The binder covered a surface of a malectin domain-containing protein from Streblomastix strix, made up of the target's N-terminal strands and loops, a neighbouring loop and a strand near the C-terminus. All structures and outcomes here came from prediction, not measurement, and real binding may differ.

Target: MNKFIHSGTHDHTTIAFNPEIRKGVYRFEVTFQHATFDYSIGIADTTVQFAPGKEPENRLYHSKTVRYFRNGTFDHLTDNIVLGNATFNKDGMRVSAEVDMLKIPRKVTFFVDGVEQPNYVIGIPSAVRFWVHIDHPNSSFTVVNFQHLKKPLAKHPPGSRALEYGKEWRRF

Starting binder: MKNGIPLIIIHYKKDGTHMEIDIEKVIRKFERKRGVRMEVLAKYINQSRDEVSADVRVNGREEILVITDEDVK

Here is the predicted structure of the unmutated complex.
């Protein structure tokens, strides 16, 4: 069973997964159960050491993370949040990240219940890890997929927005 | 994972270090030591106590197995 349960006190817990992604296309998909307060998924530069008890967008490393938060907001580098992606704030919703290292620029795209999200990130680091964040006792997540893909699923249809890693994102 | 990548977590410790833990692999070591089969039901993360454990079923009974640094080596 690939279910991970927060068994500590109310405290930010970020769990990253190996292997680091350097080549190819990878998909990482989770569901959350009994998740309250803060929970999110994202990618991080492989040099990030997440500090116990600190949120994944903490100023110590926010320049090296991309976070997709349960209420649909998206952030990197600054306190500005970007709107437009779906929420995943109900139990059993499937949220996934697809890292595409096959083409330049390198990119990550998110999906909620199989629906490609309009905001995605380009120019991501040459090596990243997927991570999941929960902060409340008995909140849990289940890894439902971690796969190497032959080609990306993302289509980036008209209306999609490519946000640049390493640059300040405008609030929308 | 049936066709997927083995789940290896990075457990971040309060002292600023981390460990790479394949919880499933550790449980297989426990199986060999005790001569039993174990079904992993869930994995517990208690970052405030630097603790990782697994909820397992052994011969129809549940027990919690705490995973130590020695167990990961």
């Amino acid at each position: 069973m690939n279910k991970f349960i927060h068994s500590g006190t109310h405290d930010h817990t970020t769990i990253a997964f190996n292997p680091e992604i350097r080549k190819g296309v990878y998909r990482f998909e989770v569901t959350f159960q009994h998740a309250t307060f803060d929970y999110s998924i994202g990618i991080a530069d492989t040099t990030v050491q997440f500090a116990p008890g600190k949120e994944p967008e903490n100023r110590l490393y926010h320049s090296k993370t991309v976070r997709y938060f349960r209420n649909g907001t998206f952030d990197h580098l600054t306190d500005n949040i970007v709107l437009g992606n779906a929420t995943f704030n109900k139990d059993g919703m499937r949220v996934s990240a697809e890292v595409d290292m096959l083409k330049i620029p390198r990119k990550v795209t998110f999906f909620v219940d199989g629906v490609e999200q309009p905001n995605y990130v380009i120019g991501i680091p040459s090596a990243v890890r997927f991570w999941v964040h929960i902060d409340h006792p008995n909140s849990s997540f289940t890894v439902v997929n971690f796969q190497h893909l032959k080609k990306p699923l993302a289509k980036h249809p008209p209306g999609s927005r490519a946000l640049e890693y390493g640059k300040e994102w405008r609030r929308f | 994972m049936k066709n997927g990548i083995p789940l290896i977590i990075i457990h971040y410790k309060k002292d600023g270090t981390h460990m790479e833990i394949d919880i499933e692999k550790v449980i297989r070591k426990f199986e060999r030591k005790r001569g039993v089969r174990m079904e992993v039901l869930a994995k517990y993360i208690n970052q405030s106590r630097d603790e990782v454990s697994a909820d397992v079923r052994v011969n129809g009974r549940e027990e919690i197995l705490v995973i130590t640094d020695e167990d990961v080596k």

Each step edited the reference, the best binder up to that point, and was compared with it.

## Step 1: L7→D/E20→K

As a result of L7→D/E20→K, much predicted affinity was lost. Binder loop residue L7 had rested against target N2, F17, V143 and F146, whereas aspartate only grazed N2. On the second strand, binder E20 gave up its hydrogen bond to target N18 for a lysine near the like-charged target R129. Either lost hydrophobic contact or repulsion could have been responsible.

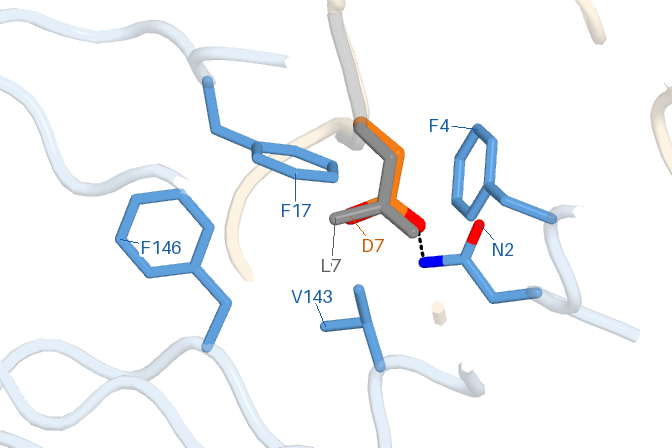
L7→D near target N2, F17, V143 and F146, with the old side chain gray, the new one orange and target residues blue. In every panel, a dashed line is a polar contact in that particular model; some don't hold up in repeat predictions, and the text doesn't count them.

## Step 2: L7→Y/I9→D

With L7→Y/I9→D introduced, binding was expected to weaken sharply, and the binder could not be placed reliably. Its first-strand I9 had touched target F4, I15 and F17, an unlikely home for a charge, although the bulkier tyrosine may also have interfered.

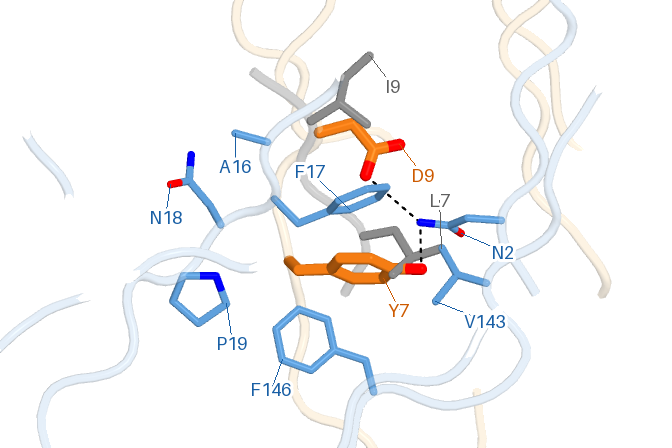
L7→Y/I9→D with target N2, F17, V143 and F146.

## Step 3: E24→W/Y44→H

The E24→W/Y44→H variant brought no real predicted gain or loss and was set aside. Binder helix position 24 hardly reached the target with either side chain. On the third strand, histidine kept the tyrosine's contacts with target I5 and S7 and added a hydrogen bond to S7, while binder I45 lost one to that serine.

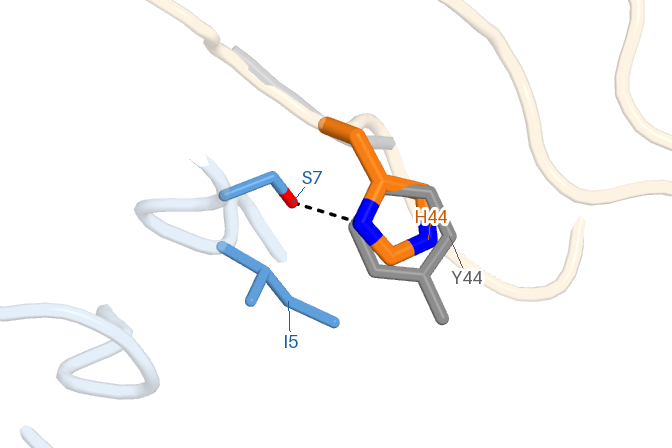
Y44→H beside target I5 and S7.

## Step 4: L7→I/I45→V

L7→I/I45→V appeared detrimental to modelled binding. Isoleucine kept the leucine's partners and added target F4. On the binder's third strand, valine preserved the backbone pairing with target I5 and S7 and still touched I15, but no longer reached F4. The shorter side chain may have filled the site less well, though neither edit was tested alone.

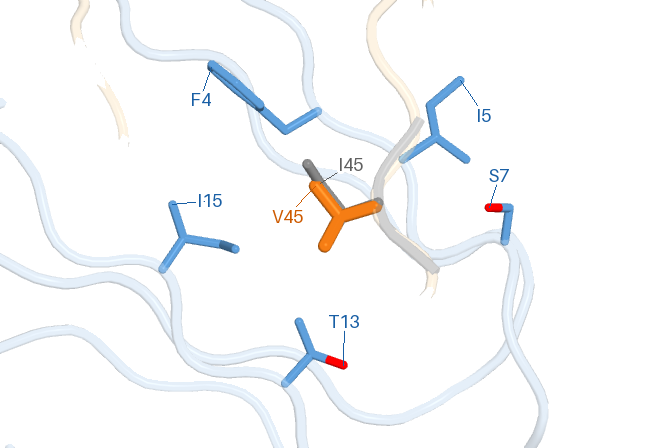
I45→V with target F4, I5, S7, T13 and I15.

## Step 5: I45→T

Against the reference, I45→T was predicted to leave a far poorer binder. Threonine held the backbone hydrogen bonds and touched target T13 and I15, but not F4. A small polar side chain probably suited this hydrophobic spot badly.

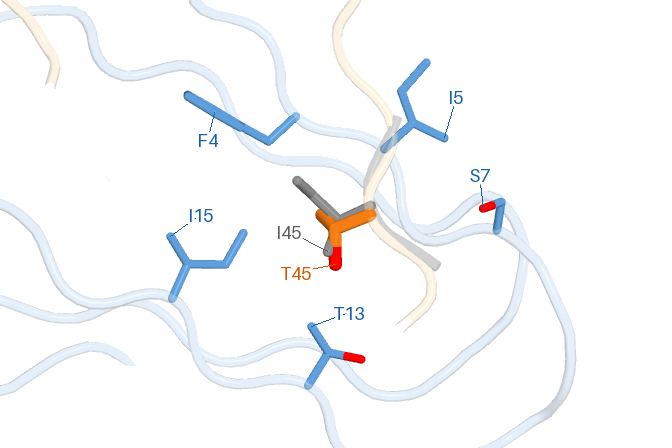
I45→T with target F4, T13 and I15.

## Step 6: Y12→L

Y12→L caused a large loss of computed affinity. The tyrosine, on the binder's first strand, had lain against target A16, Q49, F50 and P52. Leucine retained only Q49 and P52, suggesting that it engaged this loop region too incompletely.

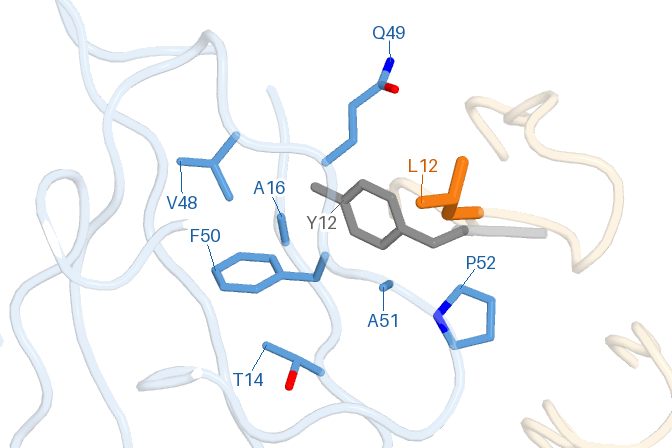
Y12→L near target A16, Q49, F50 and P52.

## Step 7: H11→F/S48→N

Once H11→F/S48→N was introduced, predicted binding improved, and this variant became the reference. Binder loop residue S48 had only skimmed target G8, T9 and D11. Asparagine settled against G8 and T9, its amide suiting this polar loop, and hydrogen-bonded to the backbone and side chain of T9. Binder F11 merely brushed target I15, where histidine had made no lasting contact. The contacts pointed to the asparagine, but the edits were never separated.

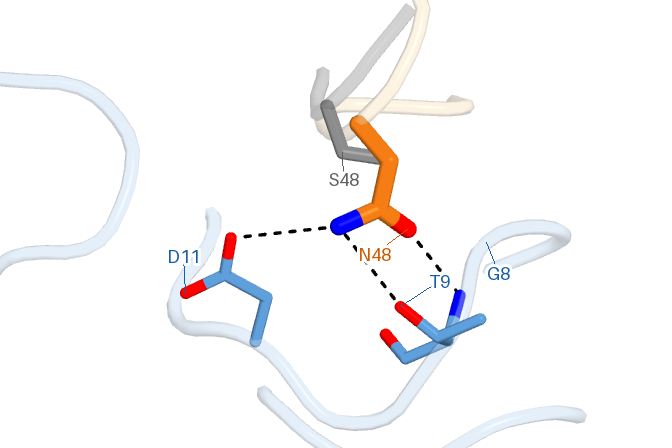
S48→N beside target G8, T9 and D11.

## Step 8: E20→N/N46→L

The E20→N/N46→L variant was dropped, being predicted to bind far worse. Binder E20 had hydrogen-bonded to target N18, and third-strand N46 had touched target S7. Both polar contacts may have mattered, but the model found no dependable placement from which to judge.

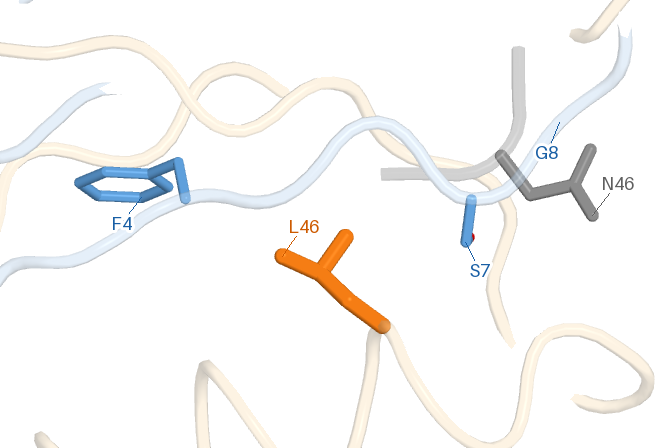
N46→L near target F4, S7 and G8, with the variant laid onto the earlier design's pose.

## Step 9: Q47→D

Q47→D appeared harmful to predicted binding. The glutamine, in a binder loop, had contacted target T13 and P52. Aspartate exchanged these for a hydrogen bond to the backbone of target T9 and sat close to target D11, where repulsion probably added to the cost.

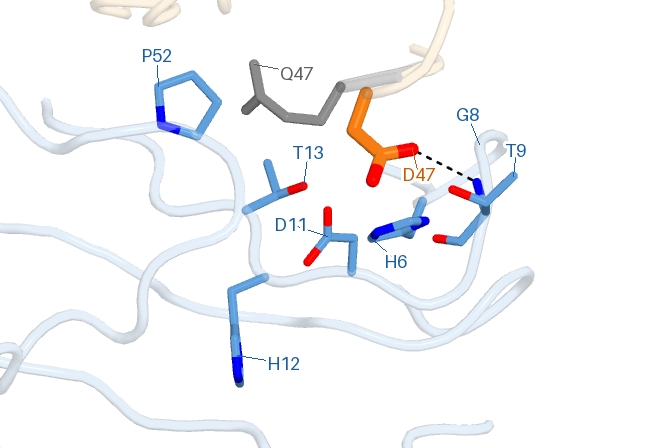
Q47→D with target T9, D11, T13 and P52.

## Step 10: I5→R/Y12→F

Compared with the reference, I5→R/Y12→F was predicted to give a much weaker binder, and the pose changed. Binder loop residue I5 had nestled against target P19, Y26, F146 and Q147, pairing its backbone with F146. Arginine ended up grazing target S7 and G8, and binder F12 moved to target M1. A charge in that largely hydrophobic patch was a plausible, unisolated cause.

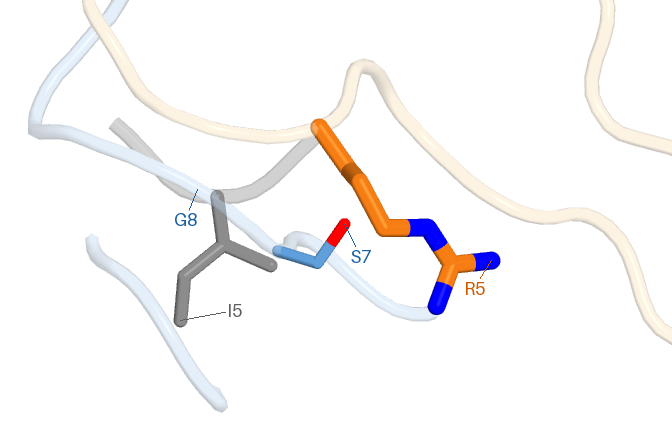
I5→R near target S7 and G8, with the old binder laid onto the new pose.

## Step 11: I9→K

As a result of I9→K, predicted affinity fell steeply. The binder docked differently, its lysine making only glancing contact with target K3 and F4. Together with the earlier aspartate, this suggested that the patch formed by target F4, I15 and F17 disfavored either charge.

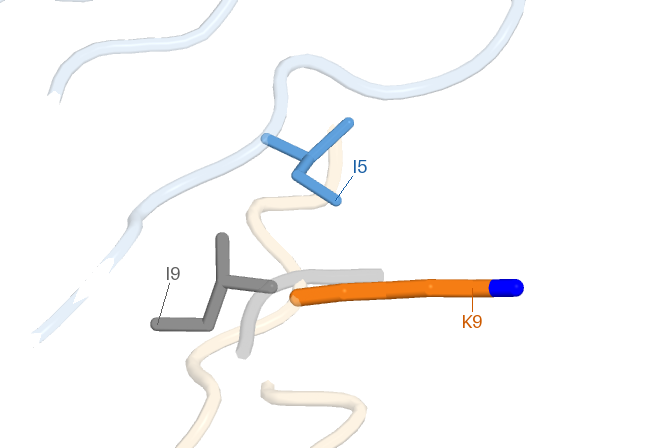
I9→K near target I5, with the old binder laid onto the new pose.

## Step 12: I45→F

With I45→F in place, binding was expected to weaken. Phenylalanine kept target F4, I15 and the backbone pairing, but lost target T13. Since smaller residues had also fared worse, the site seemed to favor isoleucine's shape as well as its hydrophobicity.

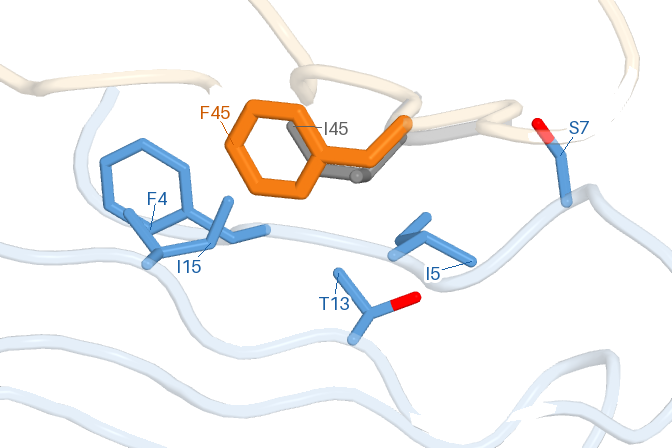
I45→F with target F4, T13 and I15.

## Step 13: K43→D

The K43→D variant scarcely changed predicted binding and was not kept. On the binder's third strand, aspartate lost the lysine's hydrogen bond to the backbone of target M1, but preserved the pairing with target K3 and I5 and the contact with F4. The positive charge seemed dispensable.

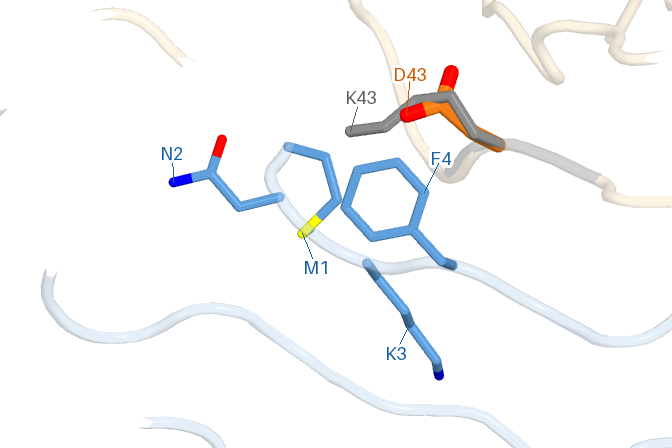
K43→D beside target M1, N2, K3 and F4.

## Step 14: Y12→N/K43→R

Y12→N/K43→R appeared inconsequential for modelled binding, so the reference stood. Asparagine lost target A16 and Q49 but stayed against P52 and, unlike leucine, F50, whose backbone it hydrogen-bonded. Arginine kept the lysine's contacts and added a hydrogen bond to target N2. Holding F50 may have sufficed, or arginine may have masked a loss.

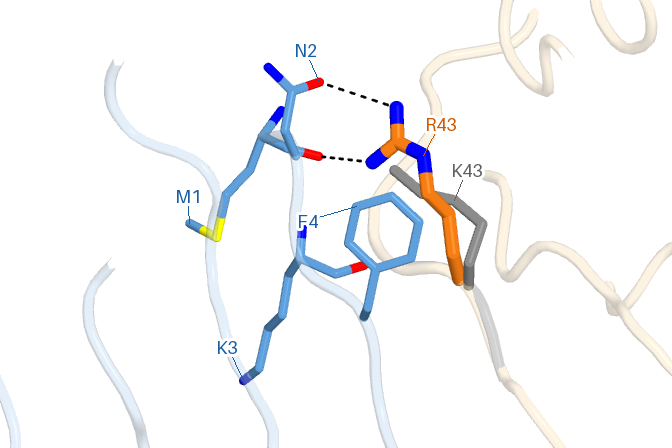
K43→R beside target M1, N2, K3 and F4.

## Step 15: M1→E/N46→H

Against the reference, M1→E/N46→H was predicted to leave a poorer binder. The binder's terminal methionine had touched target V144 and N145, while glutamate found no stable partner. Histidine hydrogen-bonded to target S7, but binder I45 lost a hydrogen bond to S7, and binder N48 one to the backbone of target T9. Either edit could have loosened the fit.

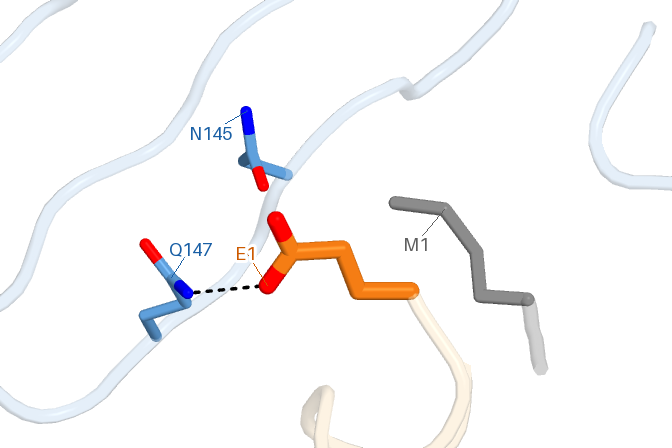
M1→E near target N145 and Q147, with the old binder laid onto the new pose.

## Step 16: K43→I

As a result of K43→I, predicted affinity was gained, and the edit was kept. Isoleucine replaced the hydrogen bond to target M1 with nonpolar contact, while retaining target F4 and the backbone pairing. Binder N46 also gained a hydrogen bond to the backbone of target S7, though binder I45 lost touch with F4. A strand-favoring hydrophobic residue probably suited this spot better than the charged ones had.

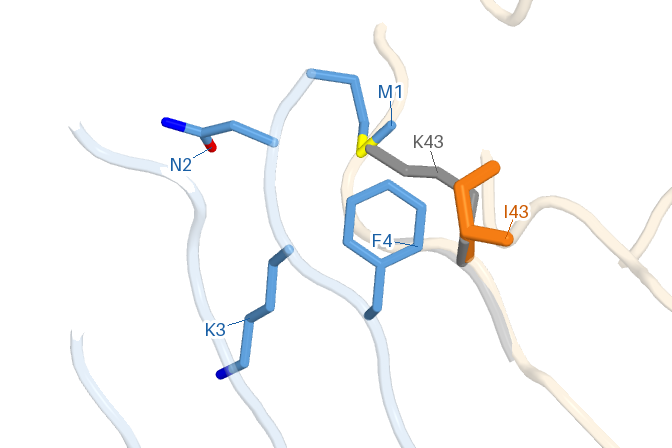
K43→I beside target M1, N2, K3 and F4.

## What the predictions favored

The best design carried H11→F/K43→I/S48→N and was predicted, with a confidently modelled interface, to bind far better than the start.

Final binder: MKNGIPLIIIFYKKDGTHMEIDIEKVIRKFERKRGVRMEVLAIYINQNRDEVSADVRVNGREEILVITDEDVK

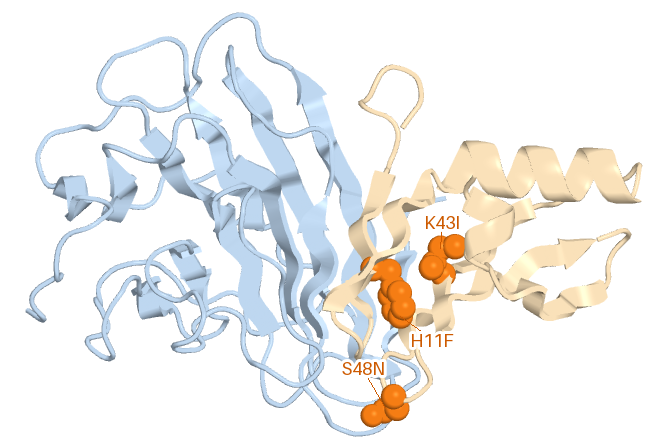
The whole final complex, with the target pale blue, the binder pale orange and the side chains that differ from the start as orange spheres.

The predictions favored backbone pairing along two target stretches: binder I8 and I10 with target N18 and A16, and binder I43 and I45 with target K3, I5 and S7. Hydrophobic side chains carried the core, with binder I5 at target P19, Y26 and F146, binder L7 and I9 around target F4 and F17, binder I43 at target M1 and F4, and binder I45 at target I15.

At the rim, the preferred design had binder Y12 against target F50 and P52, binder E20 hydrogen-bonded to target N18, and amides at binder 46 to 48 along target S7 to T13. The changes to avoid were charges at binder 5, 7 or 9, leucine at 12, a smaller, polar or aromatic replacement at 45, and like charges near target D11 or R129. The warnings for positions 5 and 7 and for R129 rested only on paired edits.